Editing a nanobody against a ferric uptake regulator

The target is a ferric uptake regulator from Cyclobacteriaceae, a member of the Fur family of metal-sensing transcriptional regulators. The site is a largely helical surface, bordered by loops, that mixes hydrophobic and charged side chains.

Target sequence: MEKFKNILHVYGVRPNENRVLVLQLLTESKKAFSLCNLHQLFREKMDRTTVYRILILFTEKDILQKIPCTDGNLLFTLKTSNKEIINSPKFRCKCCQKVEVLPDLPVEYLNTLTGKNINPETIAIEGYCKDCHA

Starting nanobody: QVQLQESGGGLVQAGGSLRLSCAAAGRISDISLMGWFRQAPGKEREFVGTMHLAISIAYYADSVKGRFIISRDNAKNTVYLQMNSLKPEDTAVYYCAADDGNNPYSADYAYWGQGTQVTVSS

A model of the two together, with the target as the first chain:
Amino acid sequence: MEKFKNILHVYGVRPNENRVLVLQLLTESKKAFSLCNLHQLFREKMDRTTVYRILILFTEKDILQKIPCTDGNLLFTLKTSNKEIINSPKFRCKCCQKVEVLPDLPVEYLNTLTGKNINPETIAIEGYCKDCHA
Amino acid sequence: QVQLQESGGGLVQAGGSLRLSCAAAGRISDISLMGWFRQAPGKEREFVGTMHLAISIAYYADSVKGRFIISRDNAKNTVYLQMNSLKPEDTAVYYCAADDGNNPYSADYAYWGQGTQVTVSS
């Protein structure tokens, strides 16, 4: 509880119980979630509008990032806070929604993209993790 | 692989209480839900309740809400089912189940224990 309140403070977000719960879930699960997933989990704690406002706030404060799906759904996951990891795309498992930071794109490849302002941290790669590969 | 071990089943009189335990071992870092199902003779397995381990929020079937309480021991990777005000209708084999998804009400959890008998006499 206190750990997550301190994290919210670092990002310029005033802590409250609901905000701590959402942050705790995303931090400890390391998975992508939709608004529907989060509302279902928090149904007896907070209404859908409250969940949505927290997600928007956290995205605006760079706590979360949106991950597009090929099925058109919008998912949220923790944004990478390590500023030294700028060339690392993310992997999302389509089955279990686990999110992993992938190895950096090769500098040689990035150098071939001259004249394009590429942000590799916005690159999301969908697939199936080894535990869901059946 | 995750292994689940139930304990605490037995015979109890109606109105009584019983506490079940479920300990998880193996690849437990990927489990997000851990909870309980039950199956009475001749009936389909039914959801009893579960806890989301990241946020310690419990979810219950309507038939047990207010009577059953799920708790956990963070240090031991163990969840408990405290069953109060037991009725003969609660008689069943109780299964511990765990899942790596985020739908507490899923009927299809990934990992299952062997089951423990709970018998409520009238």

All structures and binding effects here are predictions from evaluating modelled interfaces, not measurements. Residues are numbered sequentially along each chain.

At the start, binder CDR2 lies against target L25, L41 and F42, CDR3 meets target K31, F33 and Q40, and CDR1 reaches target K98 and D131. Each step edits the working design, the best nanobody so far, and is compared with it.

The first step is G101N/A110R in CDR3, where G101 only grazes target K31 and A110 has no stable partner. The modelled interface improves, and both edits are kept. N101 remains marginal, but R110 hydrogen-bonds to the backbone of target D131. That bond may help, although the two edits cannot be separated here.

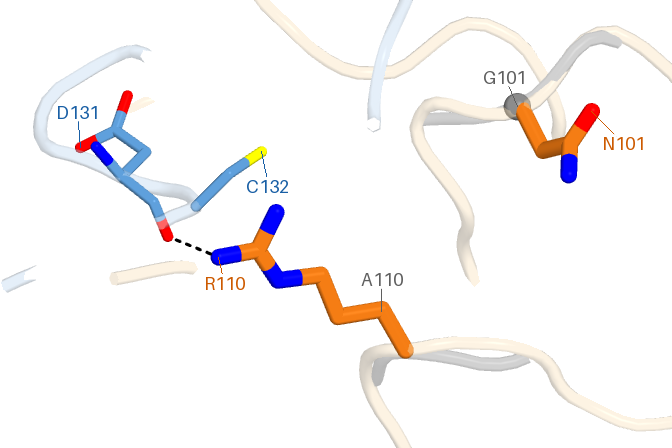
G101N/A110R beside target D131 and C132, with old side chains gray, new ones orange and target residues blue. Here and below, any dashes link polar atoms that lie close in one sampled model; the description keeps to bonds found in a majority of the models.

Next, A54I enlarges a CDR2 alanine that touches target L25 and makes a backbone hydrogen bond to target Q24. Predicted binding is improved, and the edit is carried forward. I54 keeps the bond and lies against target Q24, L25, E28 and S29. Elsewhere, binder D30 and R110 lose their polar links, and binder D100 trades its backbone bond to target K31 for a salt bridge. The broader packing probably outweighs these losses.

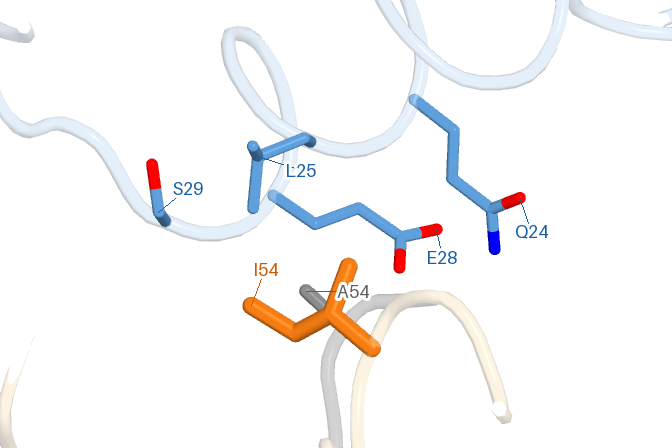
A54I with target Q24, L25, E28 and S29.

In I31L/N102D/N103L, I31 has no lasting contact, N102 hydrogen-bonds to target K31 and touches target F33 and N37, and N103 bonds to target Q40. The modelled interface improves, so all three join the working design. D102 forms a salt bridge with target K31, rests against target F33 and L41, and makes a backbone bond to target N37. Neither leucine makes much contact. Binder S32 and D100 now hydrogen-bond to target K31, the latter giving up its salt bridge, and binder D30 regains target K98. Pairing D102 with the lysine is a plausible, but not isolated, cause.

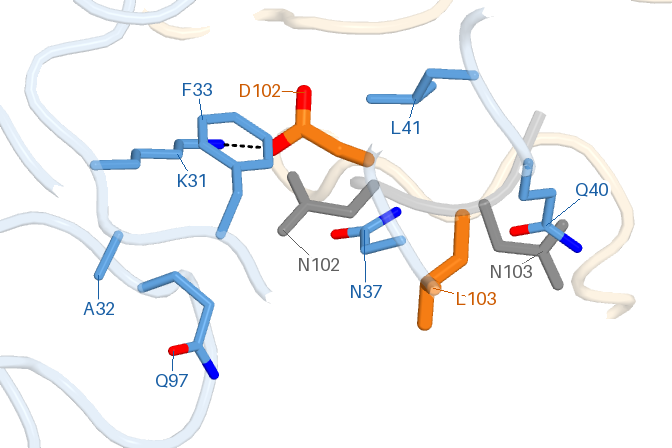
N102D/N103L with target K31, F33, N37, Q40 and L41.

H52W/D102L replaces that aspartate and a CDR2 histidine that brushes target L25 and L41. Predicted binding is greatly reduced, and the pair is discarded. No reliable binding arrangement emerges. Lost charge pairing or crowding by tryptophan could be responsible.

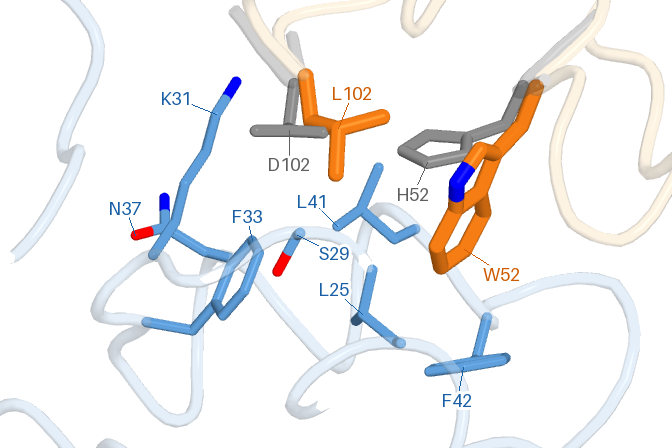
H52W/D102L with target L25, K31, F33 and L41.

I57A/Y105T shortens CDR2's I57, which lies against target F42 and K45, and CDR3's Y105, which touches target Q40. The modelled interface deteriorates sharply, and neither edit is kept. A57 only skims target L41 and K45, T105 has no stable partner, and binder D102 loses its bond to target N37. New contacts from binder H52 and I55 to target L41 apparently cannot replace the lost packing.

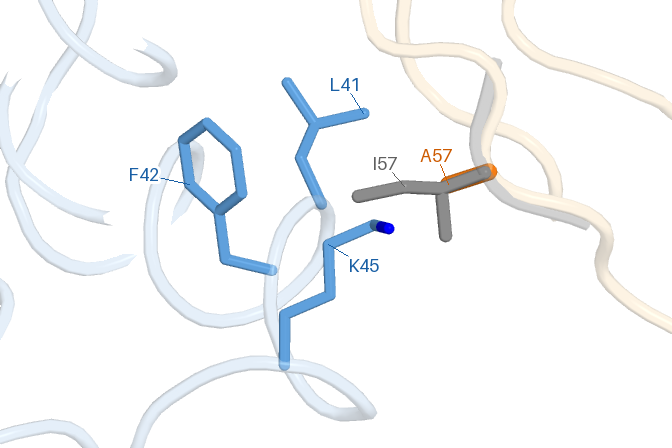
I57A with target L41, F42 and K45.

D30G/A107T changes a CDR1 aspartate paired with target K98 and a CDR3 alanine with no steady contact. Predicted binding is essentially unchanged, so the working design stays. Neither new residue engages the target, while binder I55 gains target L21. D30 also sat near target D131, so relief of repulsion may offset the lost salt bridge.

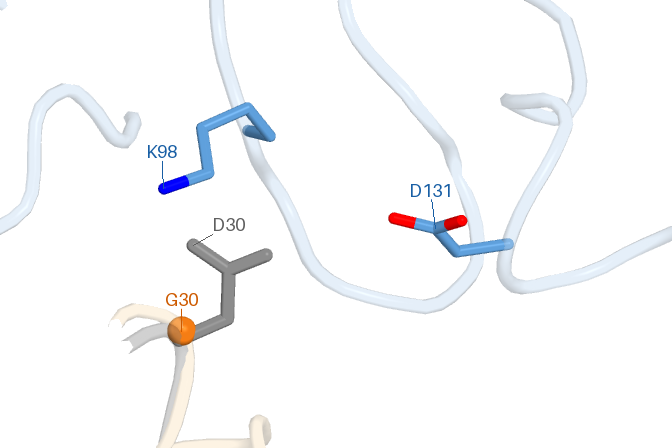
D30G with target K98 and D131.

I54F/Y59W puts larger aromatics in CDR2, where I54 spans target Q24, L25, E28 and S29, and Y59 touches target L41 and bonds to its backbone. Predicted binding is strongly reduced, and the edits are dropped. F54 keeps its backbone bond but loses packing against target Q24 and L25. W59 touches target L41 without the hydrogen bond, and binder D102 loses its bond to target N37. Poorer fit and the missing tyrosine hydroxyl may both matter.

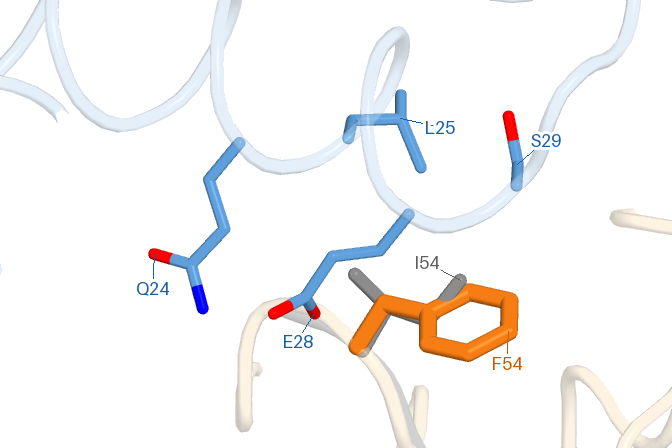
I54F with target Q24, L25, E28 and S29.

I54L/D100V/Y105N alters the same isoleucine, along with D100, backbone-bonded to target K31, and Y105 beside target Q40. The modelled interface holds about level, and the edits are not adopted. L54 loses the same packing as F54, so that loss alone seems insufficient to explain the previous step. V100 keeps the backbone bond and touches target C96, and N105 bonds to target R43, perhaps compensating.

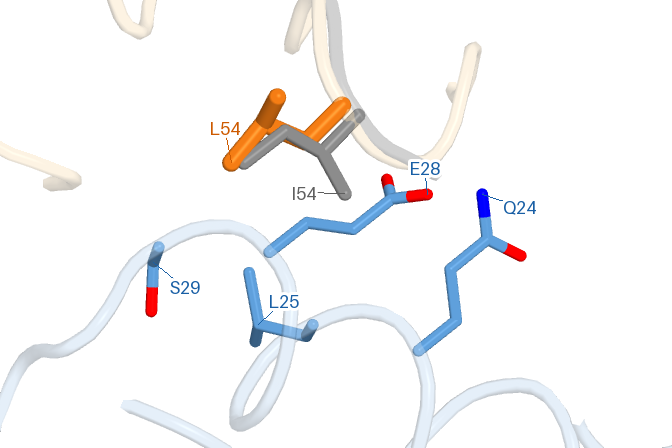
I54L with target Q24, L25, E28 and S29.

R27D/R110P removes two links to target D131, a salt bridge from CDR1's R27 and the bond from R110 to its backbone, which is present in the working design. Predicted binding is about the same, and the design is left as it was. Neither replacement holds a contact, suggesting that these links add little.

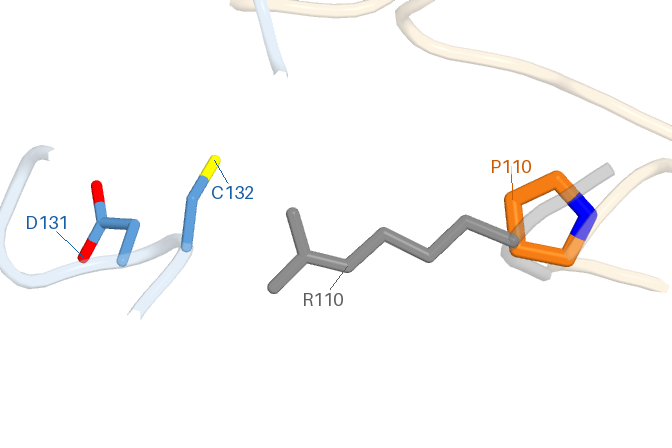
R110P with target D131 and C132.

D30S/L103Y/R110A changes the partners of target K98 and D131, plus L103, which brushes target N37 and Q40. Predicted binding is effectively unchanged, and nothing is carried forward. Y103 settles against target N37 and K98, while S30 and A110 disengage. Binder R27 loses its salt bridge, and binder D102 leaves target L41. Gains and losses may cancel, or each may be small.

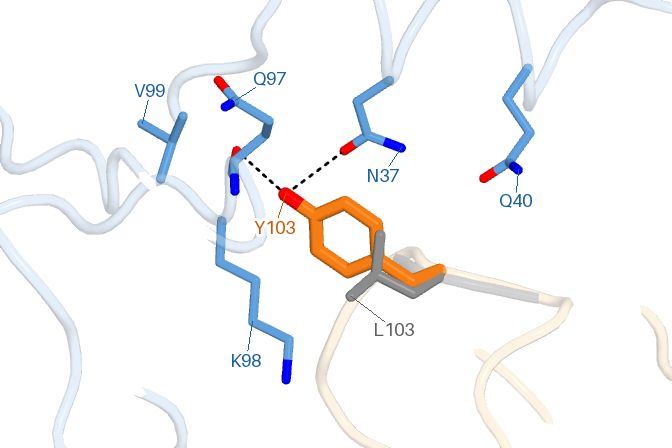
L103Y with target N37, Q40 and K98, the old binder overlaid on the new pose.

S32A removes a CDR1 hydroxyl that bonds to target K31. The modelled interface is about as good as before, and serine stays. A32 only grazes the lysine. The bond appears dispensable, perhaps because binder D100 and D102 still engage that residue.

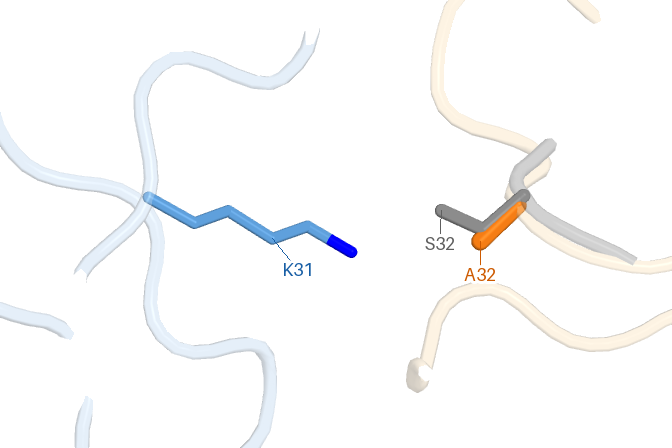
S32A with target K31.

R27Y/I55F/D100S edits the arginine paired with target D131, the CDR2 isoleucine against target L25 and F42, and the aspartate bonded to target K31. The modelled interface deteriorates markedly, and the set is rejected. Y27 disengages and S100 keeps the backbone bond. F55 adds contacts with target L21 and Q24, but binder I54 loses its bond to target Q24 and its packing against target L25. The ring may displace its neighbor, so touching more residues need not mean a better fit.

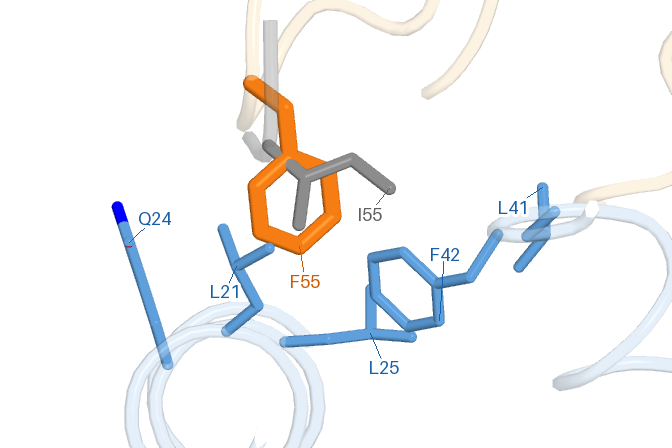
I55F with target L21, Q24, L25 and F42.

N101Y/D102T/Y105K reworks CDR3, where N101 skims target K31 and C95, D102 pairs with target K31, and Y105 touches target Q40. Predicted binding is reduced, and the working design stands. Y101 bonds to target N37 and the backbone of target A32, and lies against target F33, C96 and Q97. However, T102 and K105 have no stable partners, and binder S32 and R110 lose their hydrogen bonds. The tyrosine may only partly repay these losses.

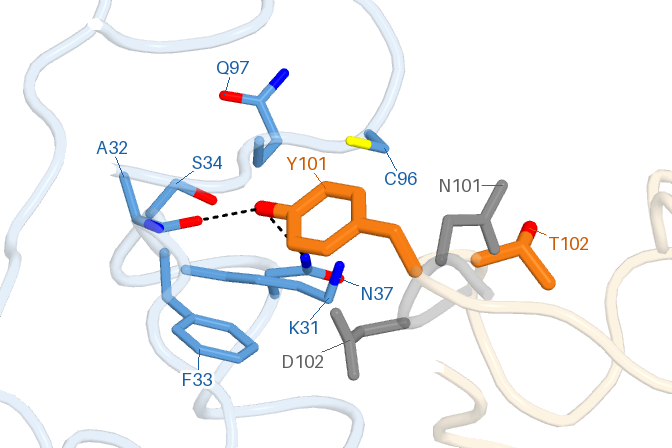
N101Y/D102T with target K31, A32, F33, N37, C96 and Q97.

Y59R alone replaces the tyrosine that touches and bonds to target L41. Predicted binding is greatly reduced, so tyrosine is retained. R59 bonds instead to the backbone of target Q40 and comes close to target R43. Lost aromatic packing and repulsion between positive charges are the likely costs.

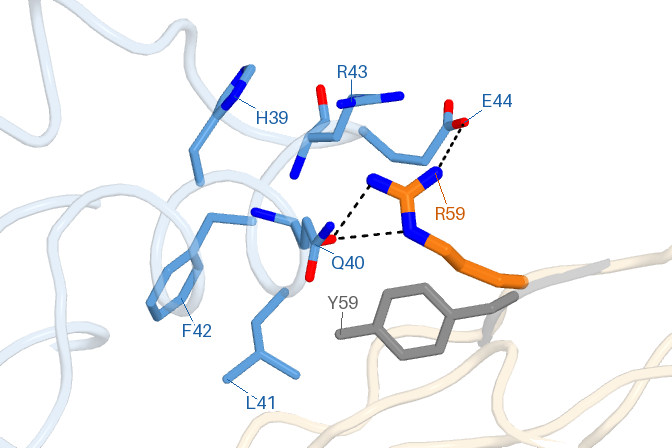
Y59R with target Q40, L41 and R43.

S32F/I55S/I57T changes the serine bonded to target K31 and both isoleucines against target F42. The modelled interface deteriorates severely, and the edits are discarded. The nanobody cannot be placed reliably. Small polar residues probably cover the hydrophobic patch poorly, although bulky F32 could also interfere.

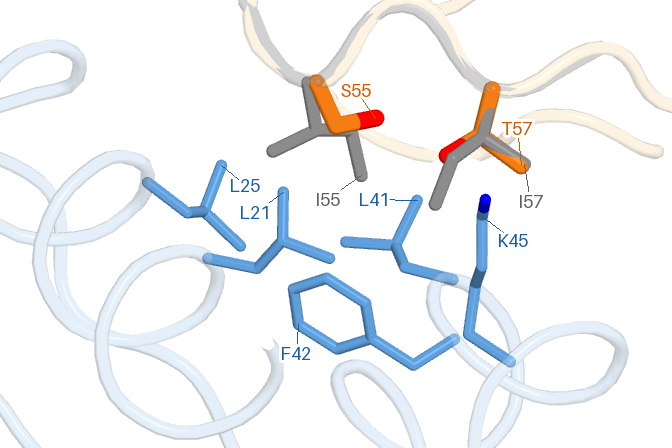
I55S/I57T overlaid on the earlier design's pose, with target L25, F42 and K45.

R110L changes only the arginine bonded to the backbone of target D131. Predicted binding is practically unchanged, and arginine stays. L110 finds no lasting partner, which casts doubt on that bond as the source of the first step's gain.

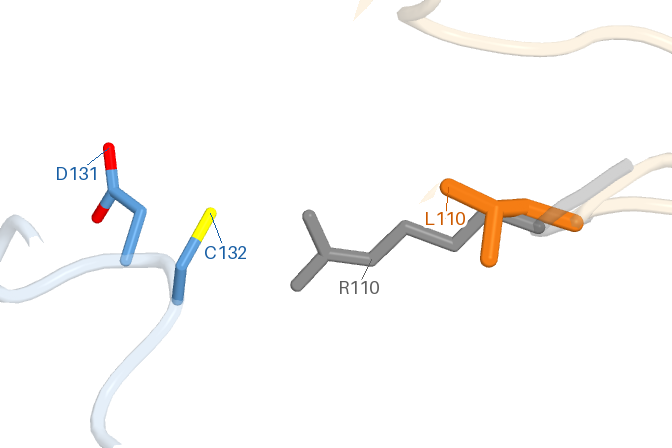
R110L with target D131 and C132.

I55R/D102Y replaces the isoleucine against target L25 and F42 and the aspartate paired with target K31. Predicted binding is sharply reduced, and neither edit is kept. With no trustworthy arrangement to inspect, one can only infer that a charge on the hydrophobic patch, the lost salt bridge, or both are costly.

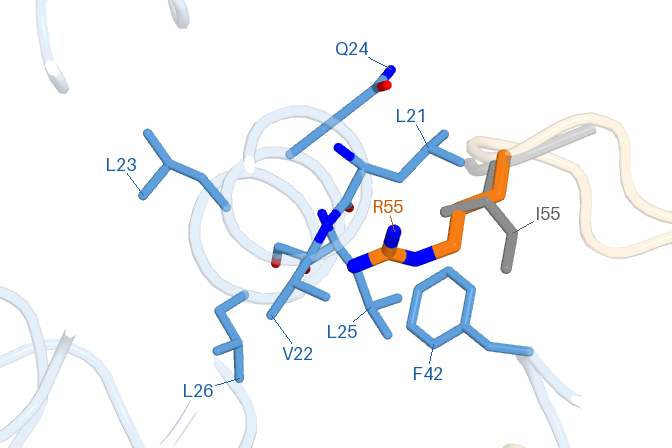
I55R overlaid on the earlier design's pose, with target L21, L25 and F42.

I55Y/N101Q changes that isoleucine and the asparagine that skims target K31 and C95. The modelled interface deteriorates greatly, and the pair is dropped. The placement is too uncertain for contacts to explain the result, though trouble fitting an aromatic at binder position 55 would agree with the step containing I55F.

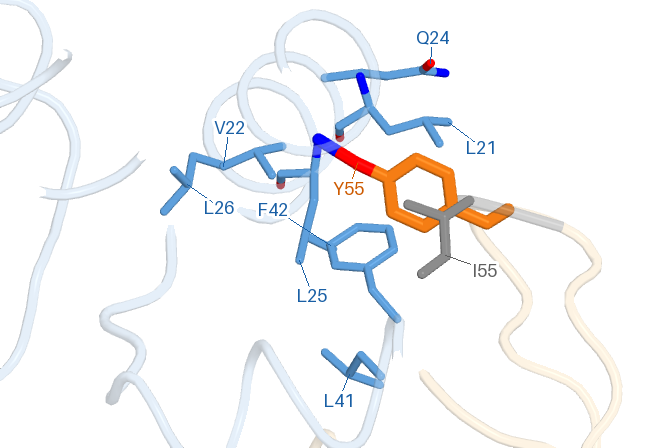
I55Y with target L21, L25, L41 and F42.

The best design overall carries I31L/A54I/G101N/N102D/N103L/A110R, and its predicted binding is greatly improved over the start.

Final nanobody: QVQLQESGGGLVQAGGSLRLSCAAAGRISDLSLMGWFRQAPGKEREFVGTMHLIISIAYYADSVKGRFIISRDNAKNTVYLQMNSLKPEDTAVYYCAADDNDLPYSADYRYWGQGTQVTVSS

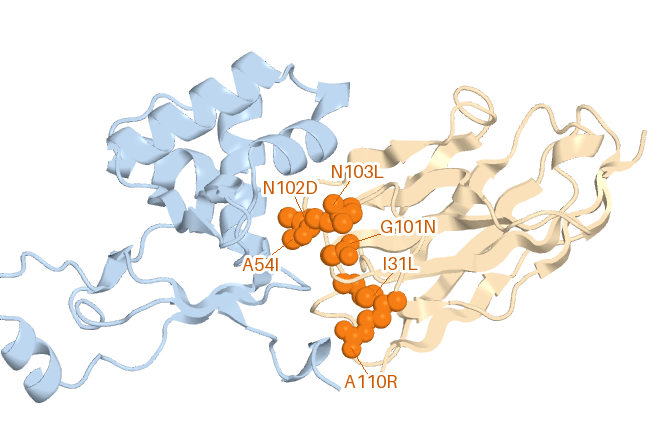
The final complex, with the target pale blue, the binder pale orange and side chains that differ from the start as orange spheres.

The predictions favor a binder whose CDR2 covers target L25, L41 and F42 with well-fitted hydrophobic side chains: isoleucine at positions 54, 55 and 57, with leucine possibly tolerated at 54, and tyrosine at 59 for both packing and a hydrogen bond. In CDR3 they favor aspartate at 102, facing target K31. Single edits support the choices at 54 and 59, while the others rest on combined edits. Polar side chains at binder positions 27, 30, 32 and 110 appear replaceable. The changes to avoid are those that accompany predicted losses: shrinking 57, making 55 polar, charged or aromatic, replacing Y59 or D102, and adding bulky rings to CDR2.